# Side-chain changes in a minibinder against a PpiC domain-containing protein

The target is a PpiC domain-containing protein from Myxococcota, or possibly one domain of it. Its binding site is mostly helical and mixes hydrophobic surface with charged and polar side chains.

Target sequence: MGARKRAAALLWLCMTFAAVTTPSLAQPVAKPAPKAVMVDRVVVRWHSPETGGEDRPQFIFARELAFEARLEALADPDQEAASFLDRHVRAAMDRHIAETMLASLTTDPSPRPEEIAARAEAAREALIQRVRGKERLLAAMRAEGFASDELDTFLRRQARASLYLDRMVTPMLEPSEYELRAALRSGSTPFKDQRFSDVLPLLKRWYVSQRLAQALDTYFQNARARVVVSLLRAR

Starting 75-residue binder: MKELEKKIEKLVEEFVEKIEKIPPISLYNIMFEFYLFRQKVKELLKENGNTDKKLLRLAYYNAYYGIEEHLKKSK

Computed backbone of the complex, before any changes:
């Protein structure tokens, strides 16, 4: 009996094979223990221009996706149990793809290894807080057989994505006075007819919120539109 | 407050609660949650037949205020 059901059930249906050796009347009573065979299935095949296009397909494995879906469930404020739902699997897949795309983009200058390592350690701390405790993270890792070196790779991917996003987003958080005055004069803000000095903090917040929304559409929403995703059946 | 605006306010509150659990140095995770929040608001507005972008922009403004306050906790 393999692993079963919904997107999470893909992972559960893979576990059915752990029971494939049902005793049958035709089977010998005693046989050698089978060799441990790790079967981790590709459940998502995808590519994007950012990761090298169709010639460089990317893969998400069942065990990896299940682990990441558990992290989404642990972080969900509506969390009641350790199990994850279809919405968690979808969020995990979207996060994984966006992360991988961002991590594959280059900056000038490129991040140094010590910068990546420092950000990966910060990402570990953030993950622990996001899932509300180290014990919960370790339990999620055990549940999916996710090793510490696999977690390190996961965190380094997040670190690379984070460093790229910092480079892209940080300038947007501090618009110039020239930009803010131009936005006010254009009449496109809710602060028309008001003096710049009177509205500056609110104007800046409004301007950044809209500009950031547009940027996020470019990187996450529109990136998703450029991504070609194939869900692979275990059969 | 109108029913739709109350639902959007709840989504903003849930978003702010979620990012409070993310260290400010982890800007990537904060921005990804902000993106997911935007998708939730867009779907809610679509389900309610809303075509006016005013509520969407206000939701973004209020959510960004939560991000801004959260980032101030960073040193």
């Amino acid at each position: 009996m393999g692993a079963r059901k919904r997107a999470a059930a893909l992972l559960w249906l893979c576990m059915t094979f752990a029971a494939v050796t049902t005793p049958s009347l035709a089977q010998p009573v005693a046989k050698p223990a089978p060799k441990a065979v790790m079967v981790d299935r590709v459940v998502v095949r995808w590519h994007s221009p950012e990761t090298g296009g169709e010639d460089r397909p990317q893969f998400i494995f069942a065990r990896e996706l299940a682990f990441e879906a558990r992290l989404e469930a642990l972080a969900d404020p509506d969390q009641e149990a350790a199990s994850f739902l279809d919405r968690h699997v979808r969020a995990a897949m979207d996060r994984h793809i966006a992360e991988t795309m961002l991590a594959s983009l280059t900056t000038d200058p490129s991040p140094r290894p010590e910068e990546i390592a420092a950000r990966a350690e910060a990402a570990r701390e953030a993950l622990i807080q996001r899932v509300r405790g180290k014990e919960r993270l370790l339990a999620a890792m055990r549940a999916e057989g996710f090793a510490s070196d696999e977690l390190d790779t996961f965190l380094r991917r997040q670190a690379r994505a984070s460093l790229y996003l910092d480079r892209m987003v940080t300038p947007m958080l501090e618009p110039s006075e020239y930009e803010l005055r131009a936005a006010l004069r254009s009449g496109s803000t809710p602060f028309k007819d008001q003096r710049f000095s009177d509205v500056l903090p609110l104007l800046k917040r409004w301007y950044v919120s809209q500009r950031l929304a547009q940027a996020l559409d470019t990187y996450f929403q529109n990136a998703r539109a450029r991504v070609v995703v194939s869900l692979l059946r275990a059969r | 407050m109108k029913e739709l605006e109350k639902k959007i306010e709840k989504l903003v509150e849930e978003f702010v609660e979620k990012i409070e659990k993310i260290p400010p140095i982890s800007l990537y995770n904060i921005m990804f949650e902000f993106y997911l929040f935007r998708q939730k608001v867009k779907e809610l507005l679509k389900e309610n037949g809303n075509t006016d972008k005013k509520l969407l922009r206000l939701a973004y403004y209020n959510a960004y205020y939560g991000i801004e306050e959260h980032l101030k906790k960073s040193k």

All structures and outcomes here are model predictions, so experiments might show something different. Each trial changes the parent sequence, meaning the best binder so far, and is judged against it.

## Trial 1

Q: Do phenylalanine in place of Tyr28 and tryptophan in place of Arg38 make the binder stick better?

A: No, predicted binding is worse. In binder helix 2, Tyr28 hydrogen-bonds to target Glu99 and the Arg95 backbone, while Arg38 forms a salt bridge with target Asp217. The variant cannot be placed reliably. Losing the hydroxyl, the charge or both could be responsible.

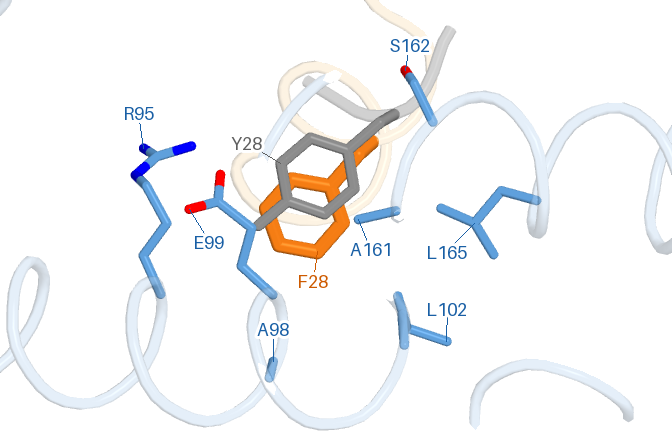
Phenylalanine (orange) in place of Tyr28 (gray), with target residues including Arg95 and Glu99 (blue). These views use one predicted model apiece and draw its polar contacts as dashes; the text counts only contacts that most of the models share.

## Trial 2

Q: How does glutamine in place of Glu33 change affinity?

A: It probably lowers it greatly, by this prediction. Glu33, in helix 2, pairs with target Arg95, although it also lies near the like-charged target Glu72. Neutral glutamine leaves the binding mode uncertain, suggesting that the attraction outweighs the repulsion.

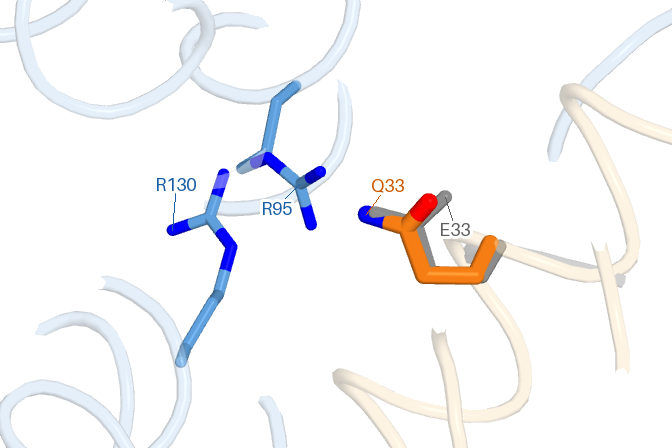
Glutamine in place of Glu33, overlaid on the parent pose, with target Arg95 and Arg130.

## Trial 3

Q: Evaluate arginine in place of Tyr65: better binder, worse binder, or equivalent?

A: A far worse binder, as modelled. Tyr65, in helix 3, rests against target Arg205. No dependable complex emerges for the variant, plausibly because two positive charges would meet.

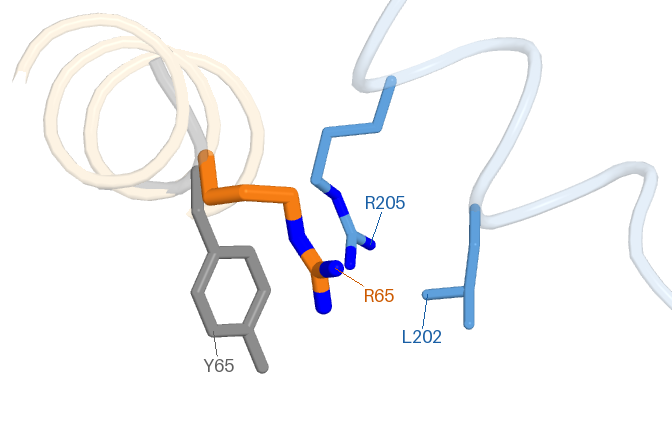
Arginine in place of Tyr65, overlaid on the parent pose, with target Leu202 and Arg205.

## Trial 4

Q: Would leucine in place of Tyr61 make binding weaker or stronger?

A: Much weaker, the prediction says. Tyr61, in helix 3, lies against target Arg205 and Trp206. The variant's placement is unresolved, but leucine probably cannot match a flat ring against these planar groups.

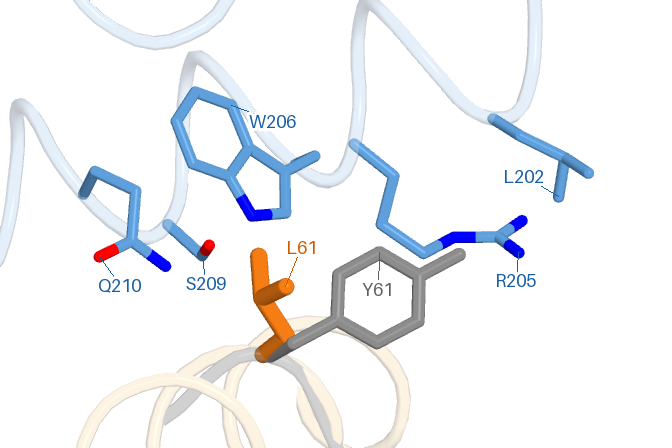
Leucine in place of Tyr61, overlaid on the parent pose, with target Arg205, Trp206 and Gln210.

## Trial 5

Q: Does leucine in place of Tyr65 help the binder stick?

A: No, it worsens computed binding. The ring that meets target Arg205 is gone, and the binder has no clear position. Leucine costs less than arginine here, which suggests both a preference for the ring and a further penalty for positive charge.

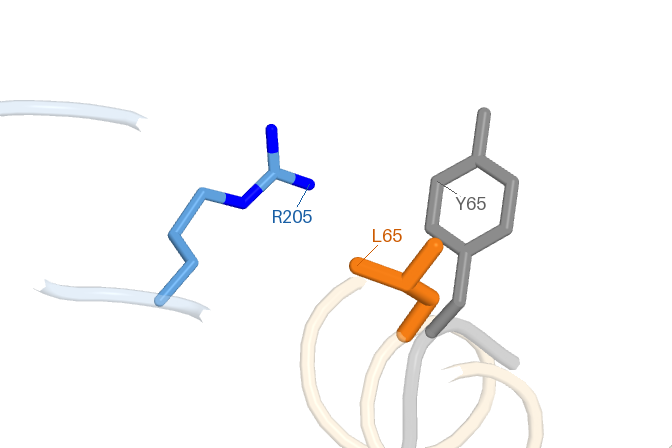
Leucine in place of Tyr65, with target Arg205.

## Trial 6

Q: How does arginine in place of Met31 affect affinity?

A: Predicted affinity drops sharply. Met31, in helix 2, nestles against target Leu165 and Leu212. The variant yields no trustworthy arrangement, and burying a charge between leucines is the likely difficulty.

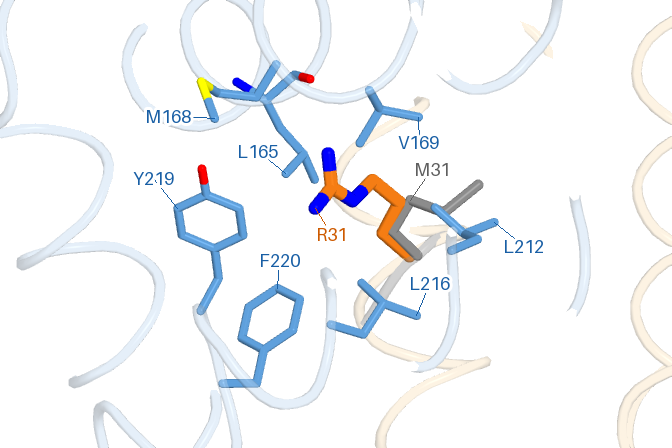
Arginine in place of Met31, overlaid on the parent pose, with target Leu165, Val169 and Leu212.

## Trial 7

Q: Evaluate tryptophan in place of Phe32 with valine in place of Phe34: better, worse, or equivalent?

A: Far worse in the model. In helix 2, Phe32 contacts target Asp94, Arg95 and Phe220, while Phe34 covers target Leu212 and Leu216. The new contacts are uncertain. Valine is smaller and less suited to helices, and tryptophan needs more room, but this trial cannot separate their effects.

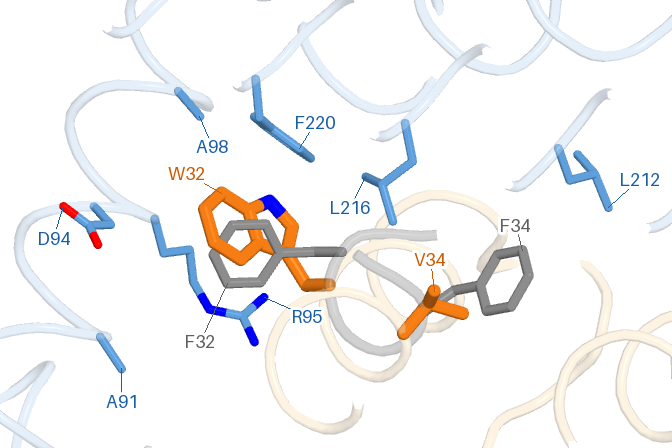
Tryptophan in place of Phe32 and valine in place of Phe34, with target Arg95, Leu212, Leu216 and Phe220.

## Trial 8

Q: Would phenylalanine in place of Tyr35 weaken binding or strengthen it?

A: It is expected to weaken it greatly. Tyr35, in helix 2, leans on target Phe220. Only a hydroxyl is removed, yet the variant has no well-defined fit. The contacts do not explain so large a loss.

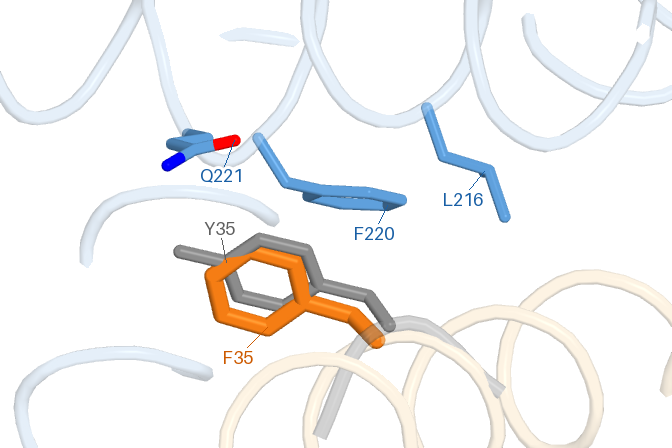
Phenylalanine in place of Tyr35, overlaid on the parent pose, with target Leu216, Phe220 and Gln221.

## Trial 9

Q: Does arginine in place of Glu33 improve the binder's hold?

A: No, modelled binding is far worse. A positive charge replaces the salt-bridge partner of target Arg95, and the complex becomes uncertain. Together with the glutamine result, this suggests that negative charge matters here.

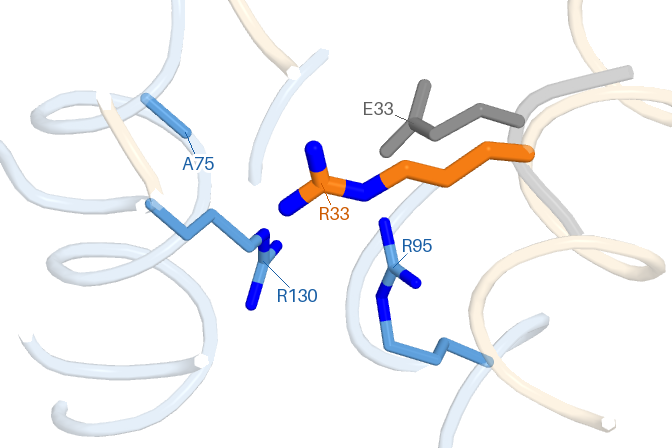
Arginine in place of Glu33, overlaid on the parent pose, with target Ala75, Arg95 and Arg130.

## Trial 10

Q: How does glutamate in place of Asn29 change affinity?

A: Predicted affinity is about unchanged. In helix 2, a hydrogen bond to target Arg95 becomes a salt bridge, but the new charge lies near target Glu99, so the effects may cancel. Binder Phe34 also gains contact with target Ala213, and binder Gln39 a hydrogen bond to target Asp217. The starting design remains the parent sequence.

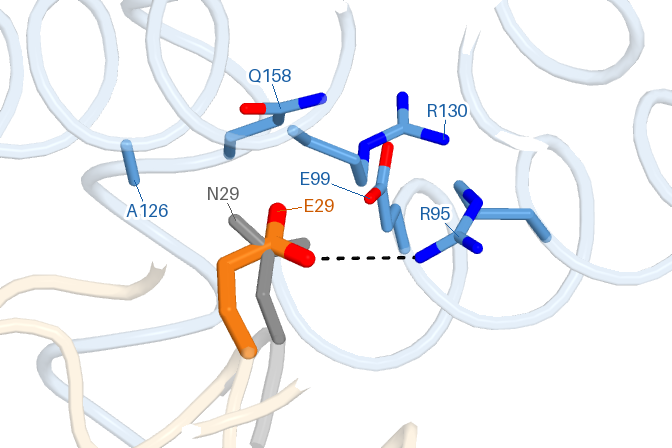
Glutamate in place of Asn29, with target Arg95 and Glu99.

## Trial 11

Q: Evaluate tryptophan in place of Phe32 with serine in place of Gln39: better, worse, or equivalent?

A: A better binder, as predicted, and both changes carry forward. Trp32 keeps the contacts with target Asp94, Arg95 and Phe220 and also reaches Ala98. Further along helix 2, Gln39 grazes target Gln221, whereas serine has no consistent partner. The larger ring may fill the site better, though neither change is tested alone. The result also casts suspicion on the valine in trial 7.

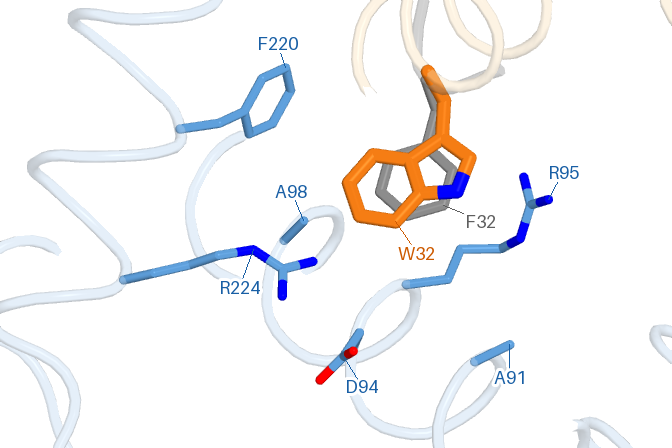
Tryptophan in place of Phe32, with target Asp94, Arg95, Ala98 and Phe220.

## Trial 12

Q: Would a variant with alanine in place of Ile25 bind more weakly than the parent sequence, or more strongly?

A: More strongly, according to the model, so alanine is kept. This loop residue trades a faint contact with target Ala122 for another with Arg119. Less bulk may suit the loop, but these contacts do not explain the gain.

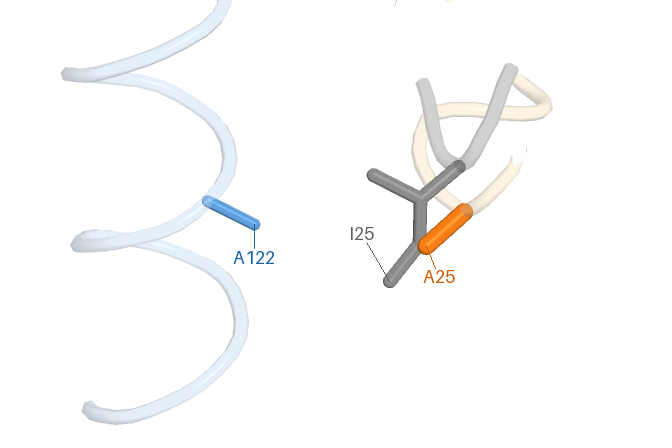
Alanine in place of Ile25, with target Ala122.

## Trial 13

Q: Does glutamine in place of Asn29 make the binder stick better?

A: No, predicted binding worsens. Asn29 hydrogen-bonds to target Arg95, whereas glutamine merely brushes target Gln158, which loses its contact with binder Tyr28. The extra methylene probably moves the amide out of position. Equally long glutamate may be tolerated because its charge still engages Arg95.

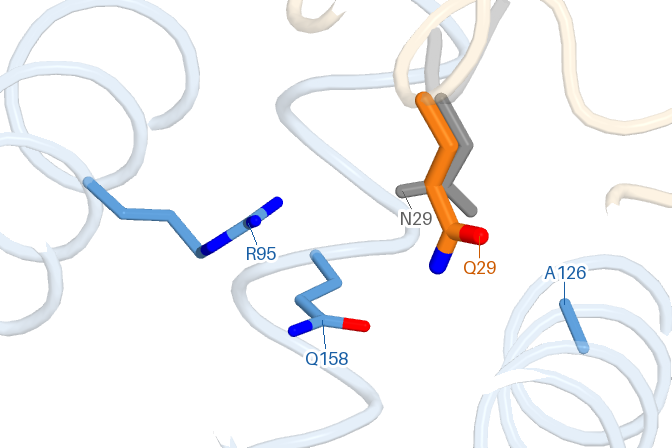
Glutamine in place of Asn29, with target Arg95, Ala126 and Gln158.

## Trial 14

Q: How do leucines in place of Lys21 and Arg57 change affinity?

A: Computed affinity stays about the same, and neither is kept. In helix 1, Lys21 contacts target Gln129 and makes a backbone hydrogen bond to it, while leucine only skims that region. In helix 3, Leu57 retains arginine's packing against target Trp206 and Gln210 but loses the backbone hydrogen bond to Gln210. Binder Glu33 regains its salt bridge with target Arg95, perhaps offsetting these losses.

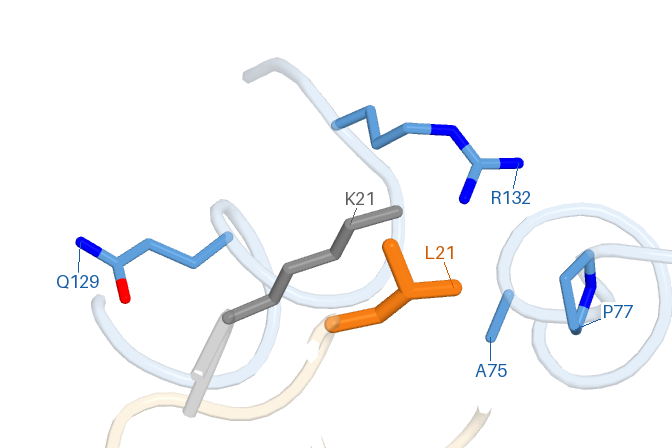
Leucine in place of Lys21, with target Ala75, Pro77, Gln129 and Arg132.

## Trial 15

Q: Evaluate histidine in place of Lys21: better, worse, or equivalent?

A: Better in the prediction, and histidine is kept. It gives up lysine's backbone hydrogen bond and packing with target Gln129, making only light contact with that residue, Arg130 and Arg132. The contacts do not account for the gain, though a mostly neutral side chain may sit more comfortably near these target arginines.

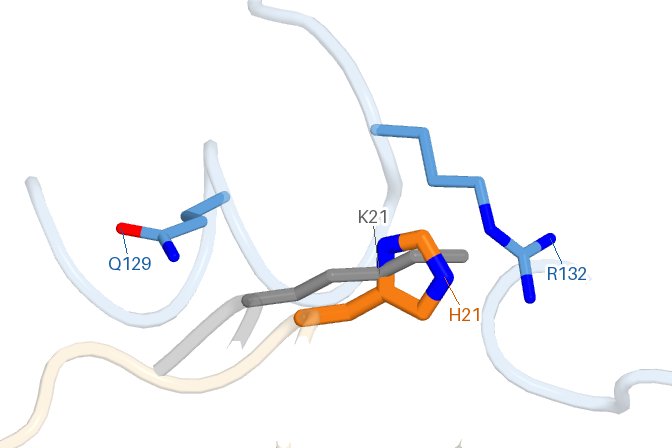
Histidine in place of Lys21, with target Gln129 and Arg132.

## What the target wants from a binder

The best design carries His21, Ala25, Trp32 and Ser39. It is predicted to bind far better than the start, with a confidently modelled interface.

Final sequence: MKELEKKIEKLVEEFVEKIEHIPPASLYNIMWEFYLFRSKVKELLKENGNTDKKLLRLAYYNAYYGIEEHLKKSK

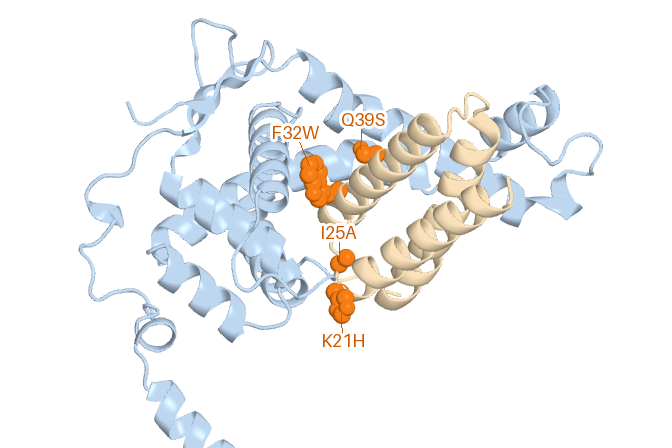
The final complex, with the target pale blue, the binder pale orange and side chains that differ from the start as orange spheres.

Binder helices 2 and 3 carry most of the interface. In helix 2, the predictions favor hydrophobic side chains at 31 and 34 against the target's leucines, and aromatic Trp32 and Tyr35 against target Phe220. Around them sit polar pairs: binder Tyr28, Asn29 and Arg38 meet target Glu99, Arg95 and Asp217, respectively. Glutamate is preferred at 33, although its salt bridge is not present in every model.

In helix 3, the predictions favor tyrosines at 61 and 65 beside target Arg205, which binder Tyr64 and Glu68 also engage. At the rim, they favor histidine at 21 and alanine at 25. They argue against arginine at 31, 33 or 65, glutamine at 29 or 33, leucine at 61 or 65, and removing the hydroxyl of Tyr35.